Target, a DNA-directed RNA polymerase sequence (possibly a single domain) from an Altiarchaeales archaeon: MEFEFLEKKKGVVEVKFDEKEVAVALSKLLQDSGVDAYWYEPHPLYKDVRLHVEGDDAMADLKKAVTGLDKTWKQFSKELSAKLK

Starting design, a 93-residue minibinder: DEEEEEEEEEIEAIKRELRRIEKISPDLAKELRDALDPLDDEDADEEEQQEALRKALKTFDKAVDDFEEVKRRFMEAGEEDERRRRRRRRRRR

Backbone model:
Amino acid sequence: MEFEFLEKKKGVVEVKFDEKEVAVALSKLLQDSGVDAYWYEPHPLYKDVRLHVEGDDAMADLKKAVTGLDKTWKQFSKELSAKLK
Amino acid sequence: DEEEEEEEEEIEAIKRELRRIEKISPDLAKELRDALDPLDDEDADEEEQQEALRKALKTFDKAVDDFEEVKRRFMEAGEEDERRRRRRRRRRR
Repeated sequence: MEFEFLEKKKGVVEVKFDEKEVAVALSKLLQDSGVDAYWYEPHPLYKDVRLHVEGDDAMADLKKAVTGLDKTWKQFSKELSAKLK
Repeated sequence: DEEEEEEEEEIEAIKRELRRIEKISPDLAKELRDALDPLDDEDADEEEQQEALRKALKTFDKAVDDFEEVKRRFMEAGEEDERRRRRRRRRRR
């Protein structure tokens, strides 16, 4: 999976992904925490999915959402592993 | 009876976490639900259920590994900016 920063300022971060899943997940986590964030596809036929984050420290908010997603996924892995013998 | 109740609780815990995954990653949740279908199949034996768990975990570990690289790069982006500021401050003399 590839990404690049299209905008990286204290109050605005925009990231372009080549896959939709992570952009949508991060947008949801940010919105649930009260952060002004959204995702969009400027050209749905291309591999171009964008996450836009605004706030006093958009990069800090984005890093927090990344950590939250990692934690959620690891909890699921833990539940599967507990049942596996 | 206690063993059967523990088994049902473990399956419910997996389903509960899968609903959390679905809210944030619906495509991944669909793949995992499809892989875990044997857990609800009355005809599936223990080996079939264990294989379903292995397949689901393998699918999920790939997503986790892909995401670890994204996480690492986001953290590096913040550290790179700090390094640039330190280098500019070195010219104080």

The site runs along the target's C-terminal helix, where nonpolar L62, V66, L69, W73, F76, L80 and L84 lie among charged residues such as D70, K74, E79 and K83. It extends to a second helix, around V22 to L29, and to strands bearing F3, F5 and F17. The binder meets it with three helices, the third making the longest stretch of contact.

Every structure and binding effect described here comes from computation, not measurement. Each variant is made from, and compared with, the best design so far, called the reference. Edits are always to the binder.

## Variant 1: K23Y

K23Y, in the first helix, leaves the ranking about the same. The lysine only grazes target K28, whereas the tyrosine lies against target K28 and D32 and hydrogen-bonds to D32. Polar groups can also bond to water, which may be why the added contact earns nothing. The starting design remains the reference.

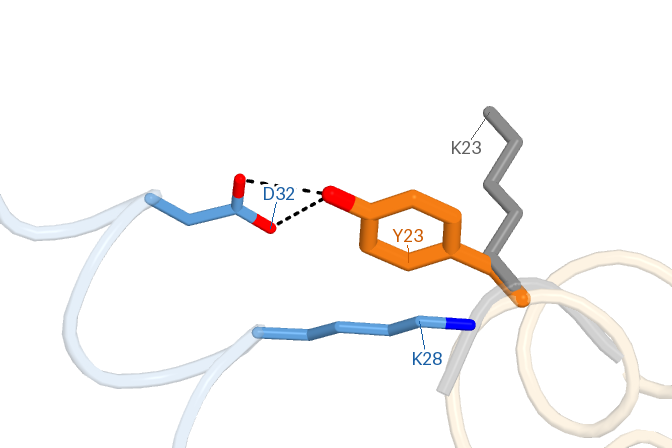
K23Y beside target K28 and D32, with the old side chain gray, the new one orange and target residues blue. Dashes in these pictures mark polar contacts in a single prediction; the text follows the consensus of the predictions, so the two can differ.

## Variant 2: L36S and F67L

L36S in the second helix, together with F67L in the third, is predicted to leave binding about unchanged. The serine gives up the leucine's contact with target L80. At 67, leucine keeps target L69, D70 and W73 but no longer reaches V22 or V66. The interface seems to tolerate this trimming, and neither edit is kept.

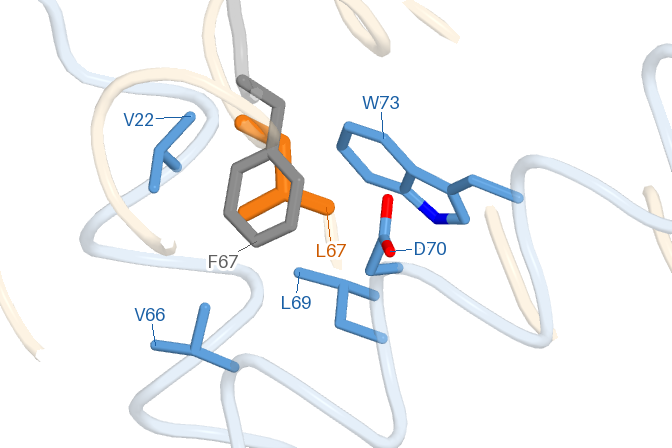
F67L with target V22, V66, L69, D70 and W73.

## Variant 3: V70I

With V70I, in the third helix, the design ranks level with the reference. Both side chains rest against target M1 and F3, so the extra carbon finds no new partner. Valine stays.

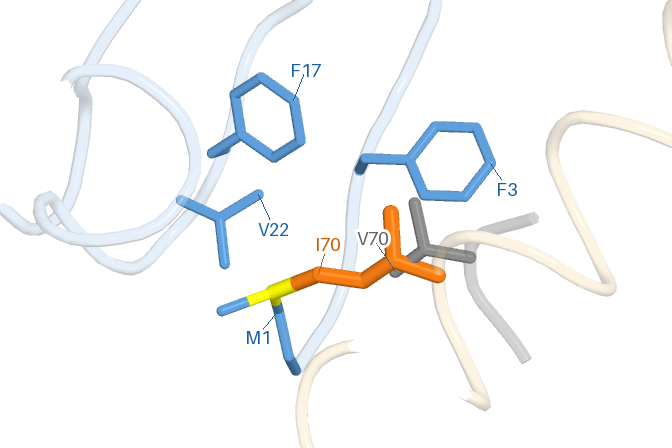
V70I with target M1, F3, F17 and V22.

## Variant 4: R54K

R54K, also in the third helix, makes the design about as likely to bind as the reference, by the model. Lysine touches target L84 as arginine does, presumably through the nonpolar stem the two share. The edit is dropped.

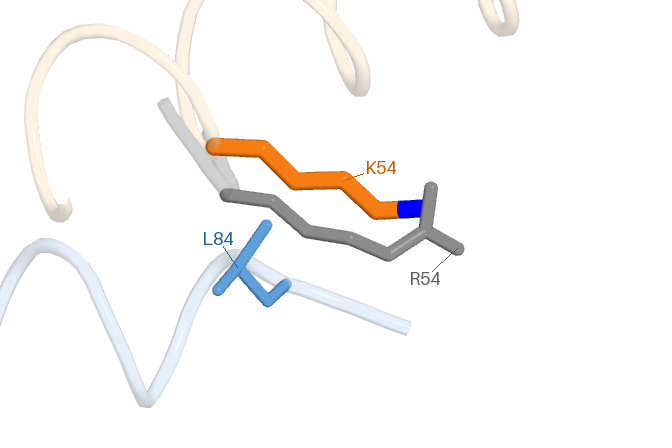
R54K beside target L84.

## Variant 5: R54I

R54I has no clear effect on predicted binding. Isoleucine keeps the contact with target L84, although binder Q50 loses its own. Since arginine, lysine and isoleucine fare alike, the charge at 54 appears to matter little. The reference is unchanged.

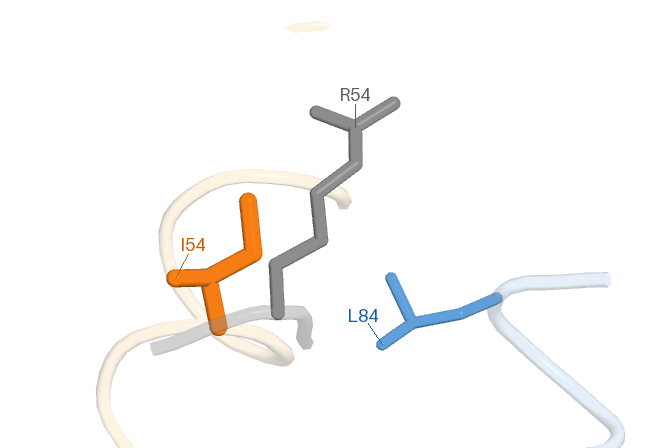
R54I beside target L84.

## Variant 6: E17T

E17T, in the first helix, is predicted to improve binding. The glutamate lies against target Q75 and F76, but its negative charge sits close to that of target E79. Threonine lets go of Q75, keeps F76 and hydrogen-bonds to E79. The likely explanation is that a repulsion has become an attraction, while the methyl group suits the neighbouring aromatic ring. This variant becomes the reference.

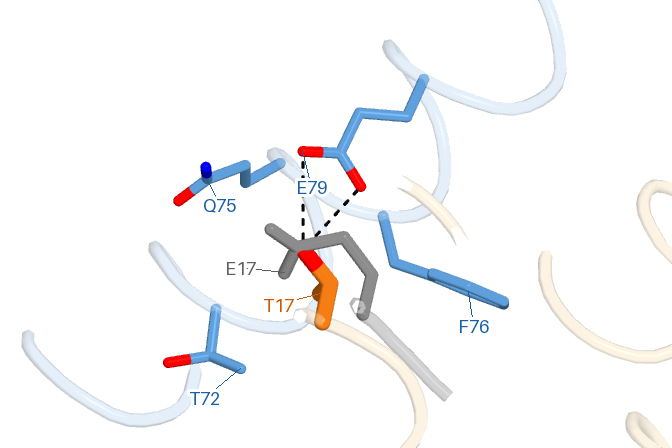
E17T with target T72, Q75, F76 and E79.

## Variant 7: L32M and F67R

Combining L32M in the second helix with F67R in the third is predicted to diminish binding sharply. In the reference, binder L32 touches target F76, and binder F67 nestles among target V22, V66, L69, D70 and W73. The variant cannot be placed reliably on the target, so its contacts are unknown. Burying a charge in the largely nonpolar surroundings of 67 is a plausible cause, since leucine was tolerated there, but L32M may contribute. Both edits are discarded.

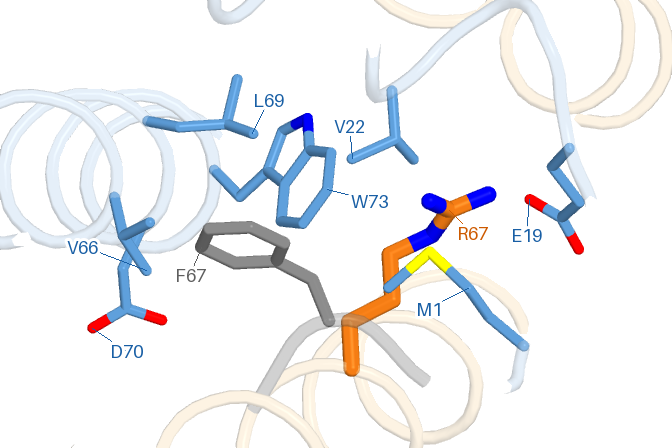
F67R with target residues including V22, V66, L69, D70 and W73.

## Variant 8: S25A and F60M

S25A, in the loop after the first helix, and F60M, in the third helix, together rank higher than the reference. The serine scarcely reaches target E21, while alanine settles against both E21 and W73. Methionine keeps the phenylalanine's partners, target W73, F76 and S77. Elsewhere, binder R20 gains a hydrogen bond to target Q75, and binder A56 meets target L80.

A less polar residue at 25 and a more flexible one at 60 may fit better around the target's aromatic rings, though their shares cannot be separated. Both enter the new reference.

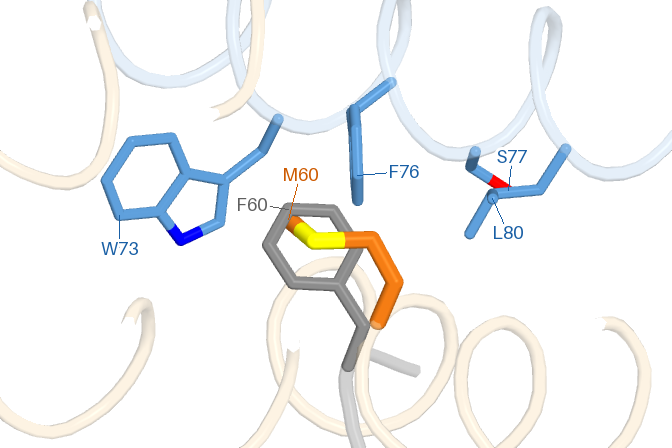
F60M with target W73, F76, S77 and L80.

## Variant 9: R73K

Predicted binding holds steady with R73K, in the third helix. Lysine retains the salt bridge to target E2 and the contact with target F3, but loses the hydrogen bond to F3's backbone. That bond seems dispensable. Arginine stays.

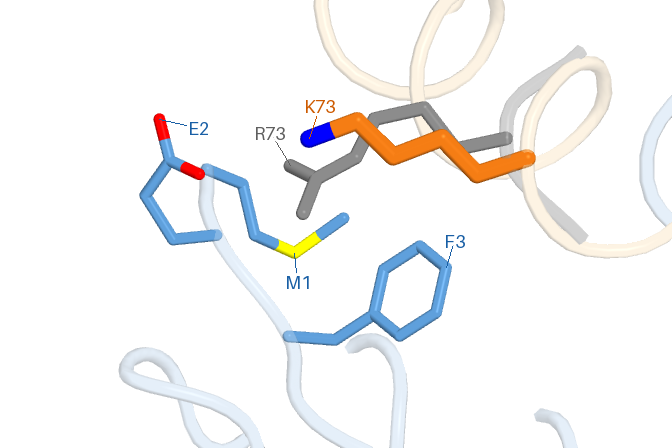
R73K with target M1, E2 and F3.

## Variant 10: D81E

D81E, late in the third helix, ranks about the same as the reference. The aspartate forms a salt bridge with target K8, whereas the longer glutamate finds no lasting partner. An ion pair at the edge of the site is probably worth little, because water competes for both charges. The edit is not carried forward.

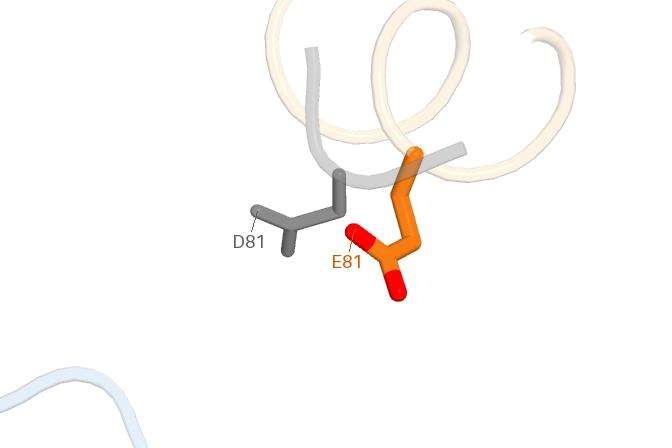
D81E, with the old binder laid onto the new pose and no target residue close enough to be drawn.

## Variant 11: E10Q and E68R

By the model, E10Q in the first helix plus E68R in the third leaves the design neither more nor less likely to bind. Glutamine still touches target K83 but cannot form the glutamate's salt bridge. At 68, the bridge to target K74 disappears, and arginine makes no consistent contact. These ion pairs also look expendable, although the two edits could offset each other. Neither is kept.

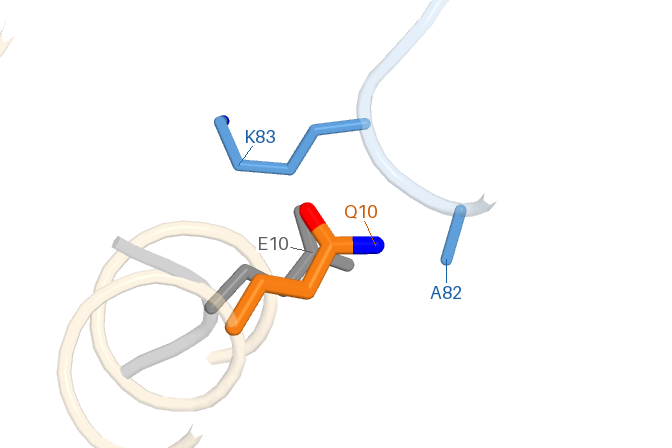
E10Q with target A82 and K83.

## Variant 12: L57V and F74Y

L57V and F74Y, both in the third helix, are together predicted to impair binding. At 57, valine keeps target L80 and S81 and trades S77 for L84. Binder F74 sits in a nonpolar pocket formed by target F3, F5, V15, F17, L62 and V66. Tyrosine leaves V15, F17 and V66, meets M59 and K63, and hydrogen-bonds to the backbone of M59. Farther away, binder E7 and E10 lose their salt bridges to target K83.

The added hydroxyl may pull the ring out of its seat, but either edit could be responsible. The reference stands.

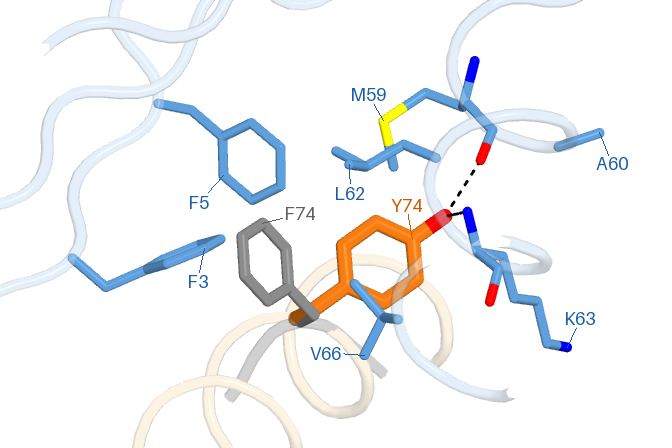
F74Y with target residues including F3, F5, M59, L62, K63 and V66.

## Variant 13: I21F and F74W

The variant carrying I21F, in the first helix, and F74W ranks far lower. At 21, phenylalanine keeps target W73 and F76 and adds T72. Tryptophan at 74 touches target F5, M59 and L62 but loses F3, V15, F17 and V66. The hydrogen bond from binder R20 to target Q75 also goes. Both edits add bulk, and either could be wedging the surfaces apart. Neither is retained.

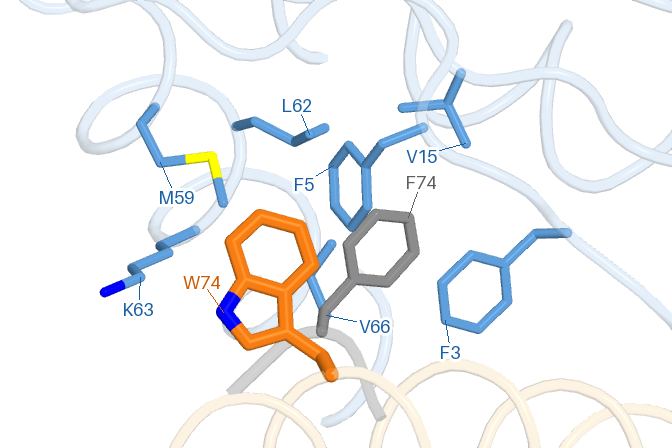
F74W with target F3, F5, V15, M59, L62, K63 and V66.

## Variant 14: A13T

A13T, in the first helix, barely shifts predicted binding. Alanine is almost out of reach of target E79, and threonine makes contact with it, as binder T17 now does more closely. Extra contact with this charged side chain apparently adds little, and alanine stays.

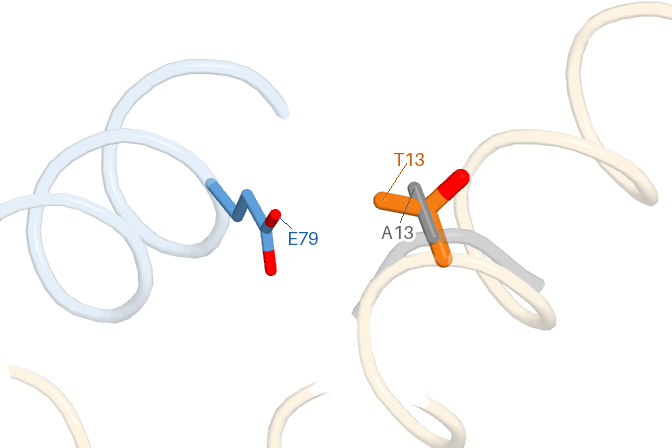
A13T beside target E79.

## Variant 15: F74V

F74V is predicted to boost binding greatly. Valine gives up the phenylalanine's contacts with target F5, V15 and F17, keeps F3, L62 and V66, and gains M59 and K63. Nearby, binder V70 now reaches target F17, and binder F67 reaches target L26. The salt bridges from binder R73 to target E2 and from binder D81 to target K8 are lost.

A small nonpolar side chain probably lets the third helix settle more snugly, with its neighbours sharing the nonpolar surface. This would also fit the lower ranks of the tyrosine and tryptophan variants, though each carried a second edit. F74V joins the reference.

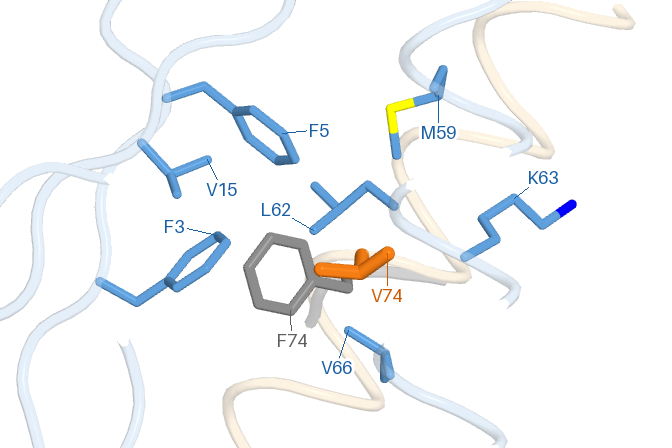
F74V with target F3, F5, V15, M59, L62, K63 and V66.

## Variant 16: I21V

I21V makes the design less likely to bind, by the model. Isoleucine spans target W73 and F76, but the shorter valine reaches only W73, and binder I24 loses touch with target K28. The missing carbon plausibly leaves a gap beside F76. Isoleucine is retained.

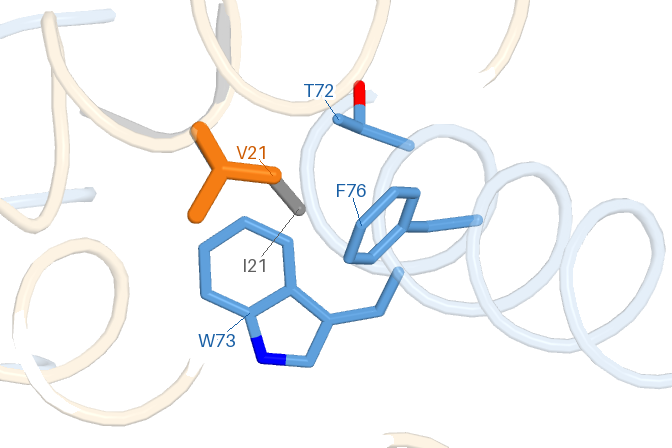
I21V with target T72, W73 and F76.

## Variant 17: L57S

L57S leaves the ranking essentially where it is. Serine keeps the leucine's contact with target L80 and loses the one with S77. Position 57 evidently tolerates a small polar residue, which hints that F74Y was the costlier edit in variant 12, although the reference has changed since. Leucine stays.

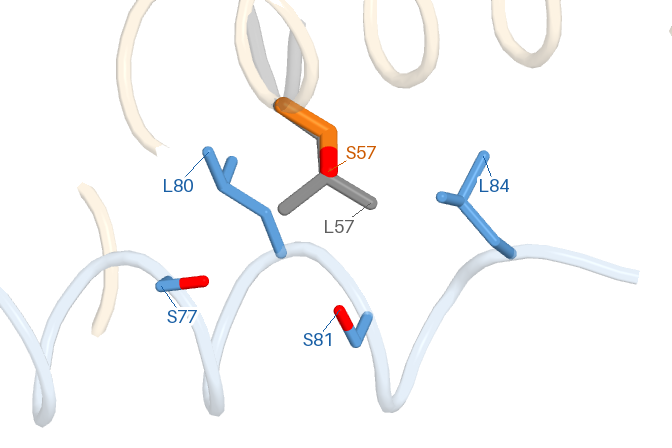
L57S with target S77, L80, S81 and L84.

## The final design

The best design overall is variant 15, which carries E17T, S25A, F60M and F74V. It ranks far higher than the start, and its interface is predicted with confidence.

Final sequence: DEEEEEEEEEIEAIKRTLRRIEKIAPDLAKELRDALDPLDDEDADEEEQQEALRKALKTMDKAVDDFEEVKRRVMEAGEEDERRRRRRRRRRR

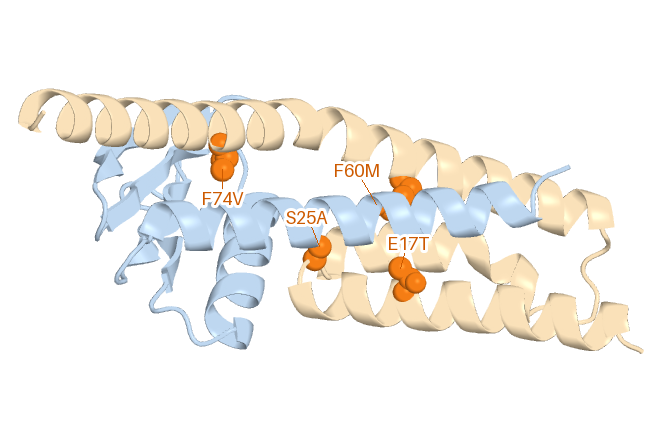
The whole final complex, with the target pale blue, the binder pale orange and the side chains that differ from the start as orange spheres.

## What this target wants

The predictions favor a nonpolar interface with side chains of well-matched size. The clearest preference is at binder position 74, facing target F3, M59, L62 and V66, where valine does much better than phenylalanine. The variants with larger rings there rank lower.

Around target W73 and F76, the predictions favor isoleucine over valine at binder 21, and alanine at 25 paired with methionine at 60. Binder 67, beside target V66 and L69, appears to need a nonpolar residue: phenylalanine and leucine both serve, while the arginine-bearing variant loses its pose. Binder 17, next to target E79, does better with a small neutral hydrogen-bond donor than with an acid.

Binder positions 13, 23, 54 and 57 accept quite different side chains, and the outlying salt bridges tested seem to count for little. What the predictions suggest avoiding is a negative charge beside target E79, a buried charge at binder 67, an aromatic ring at binder 74, and a side chain at binder 21 too short to reach target F76.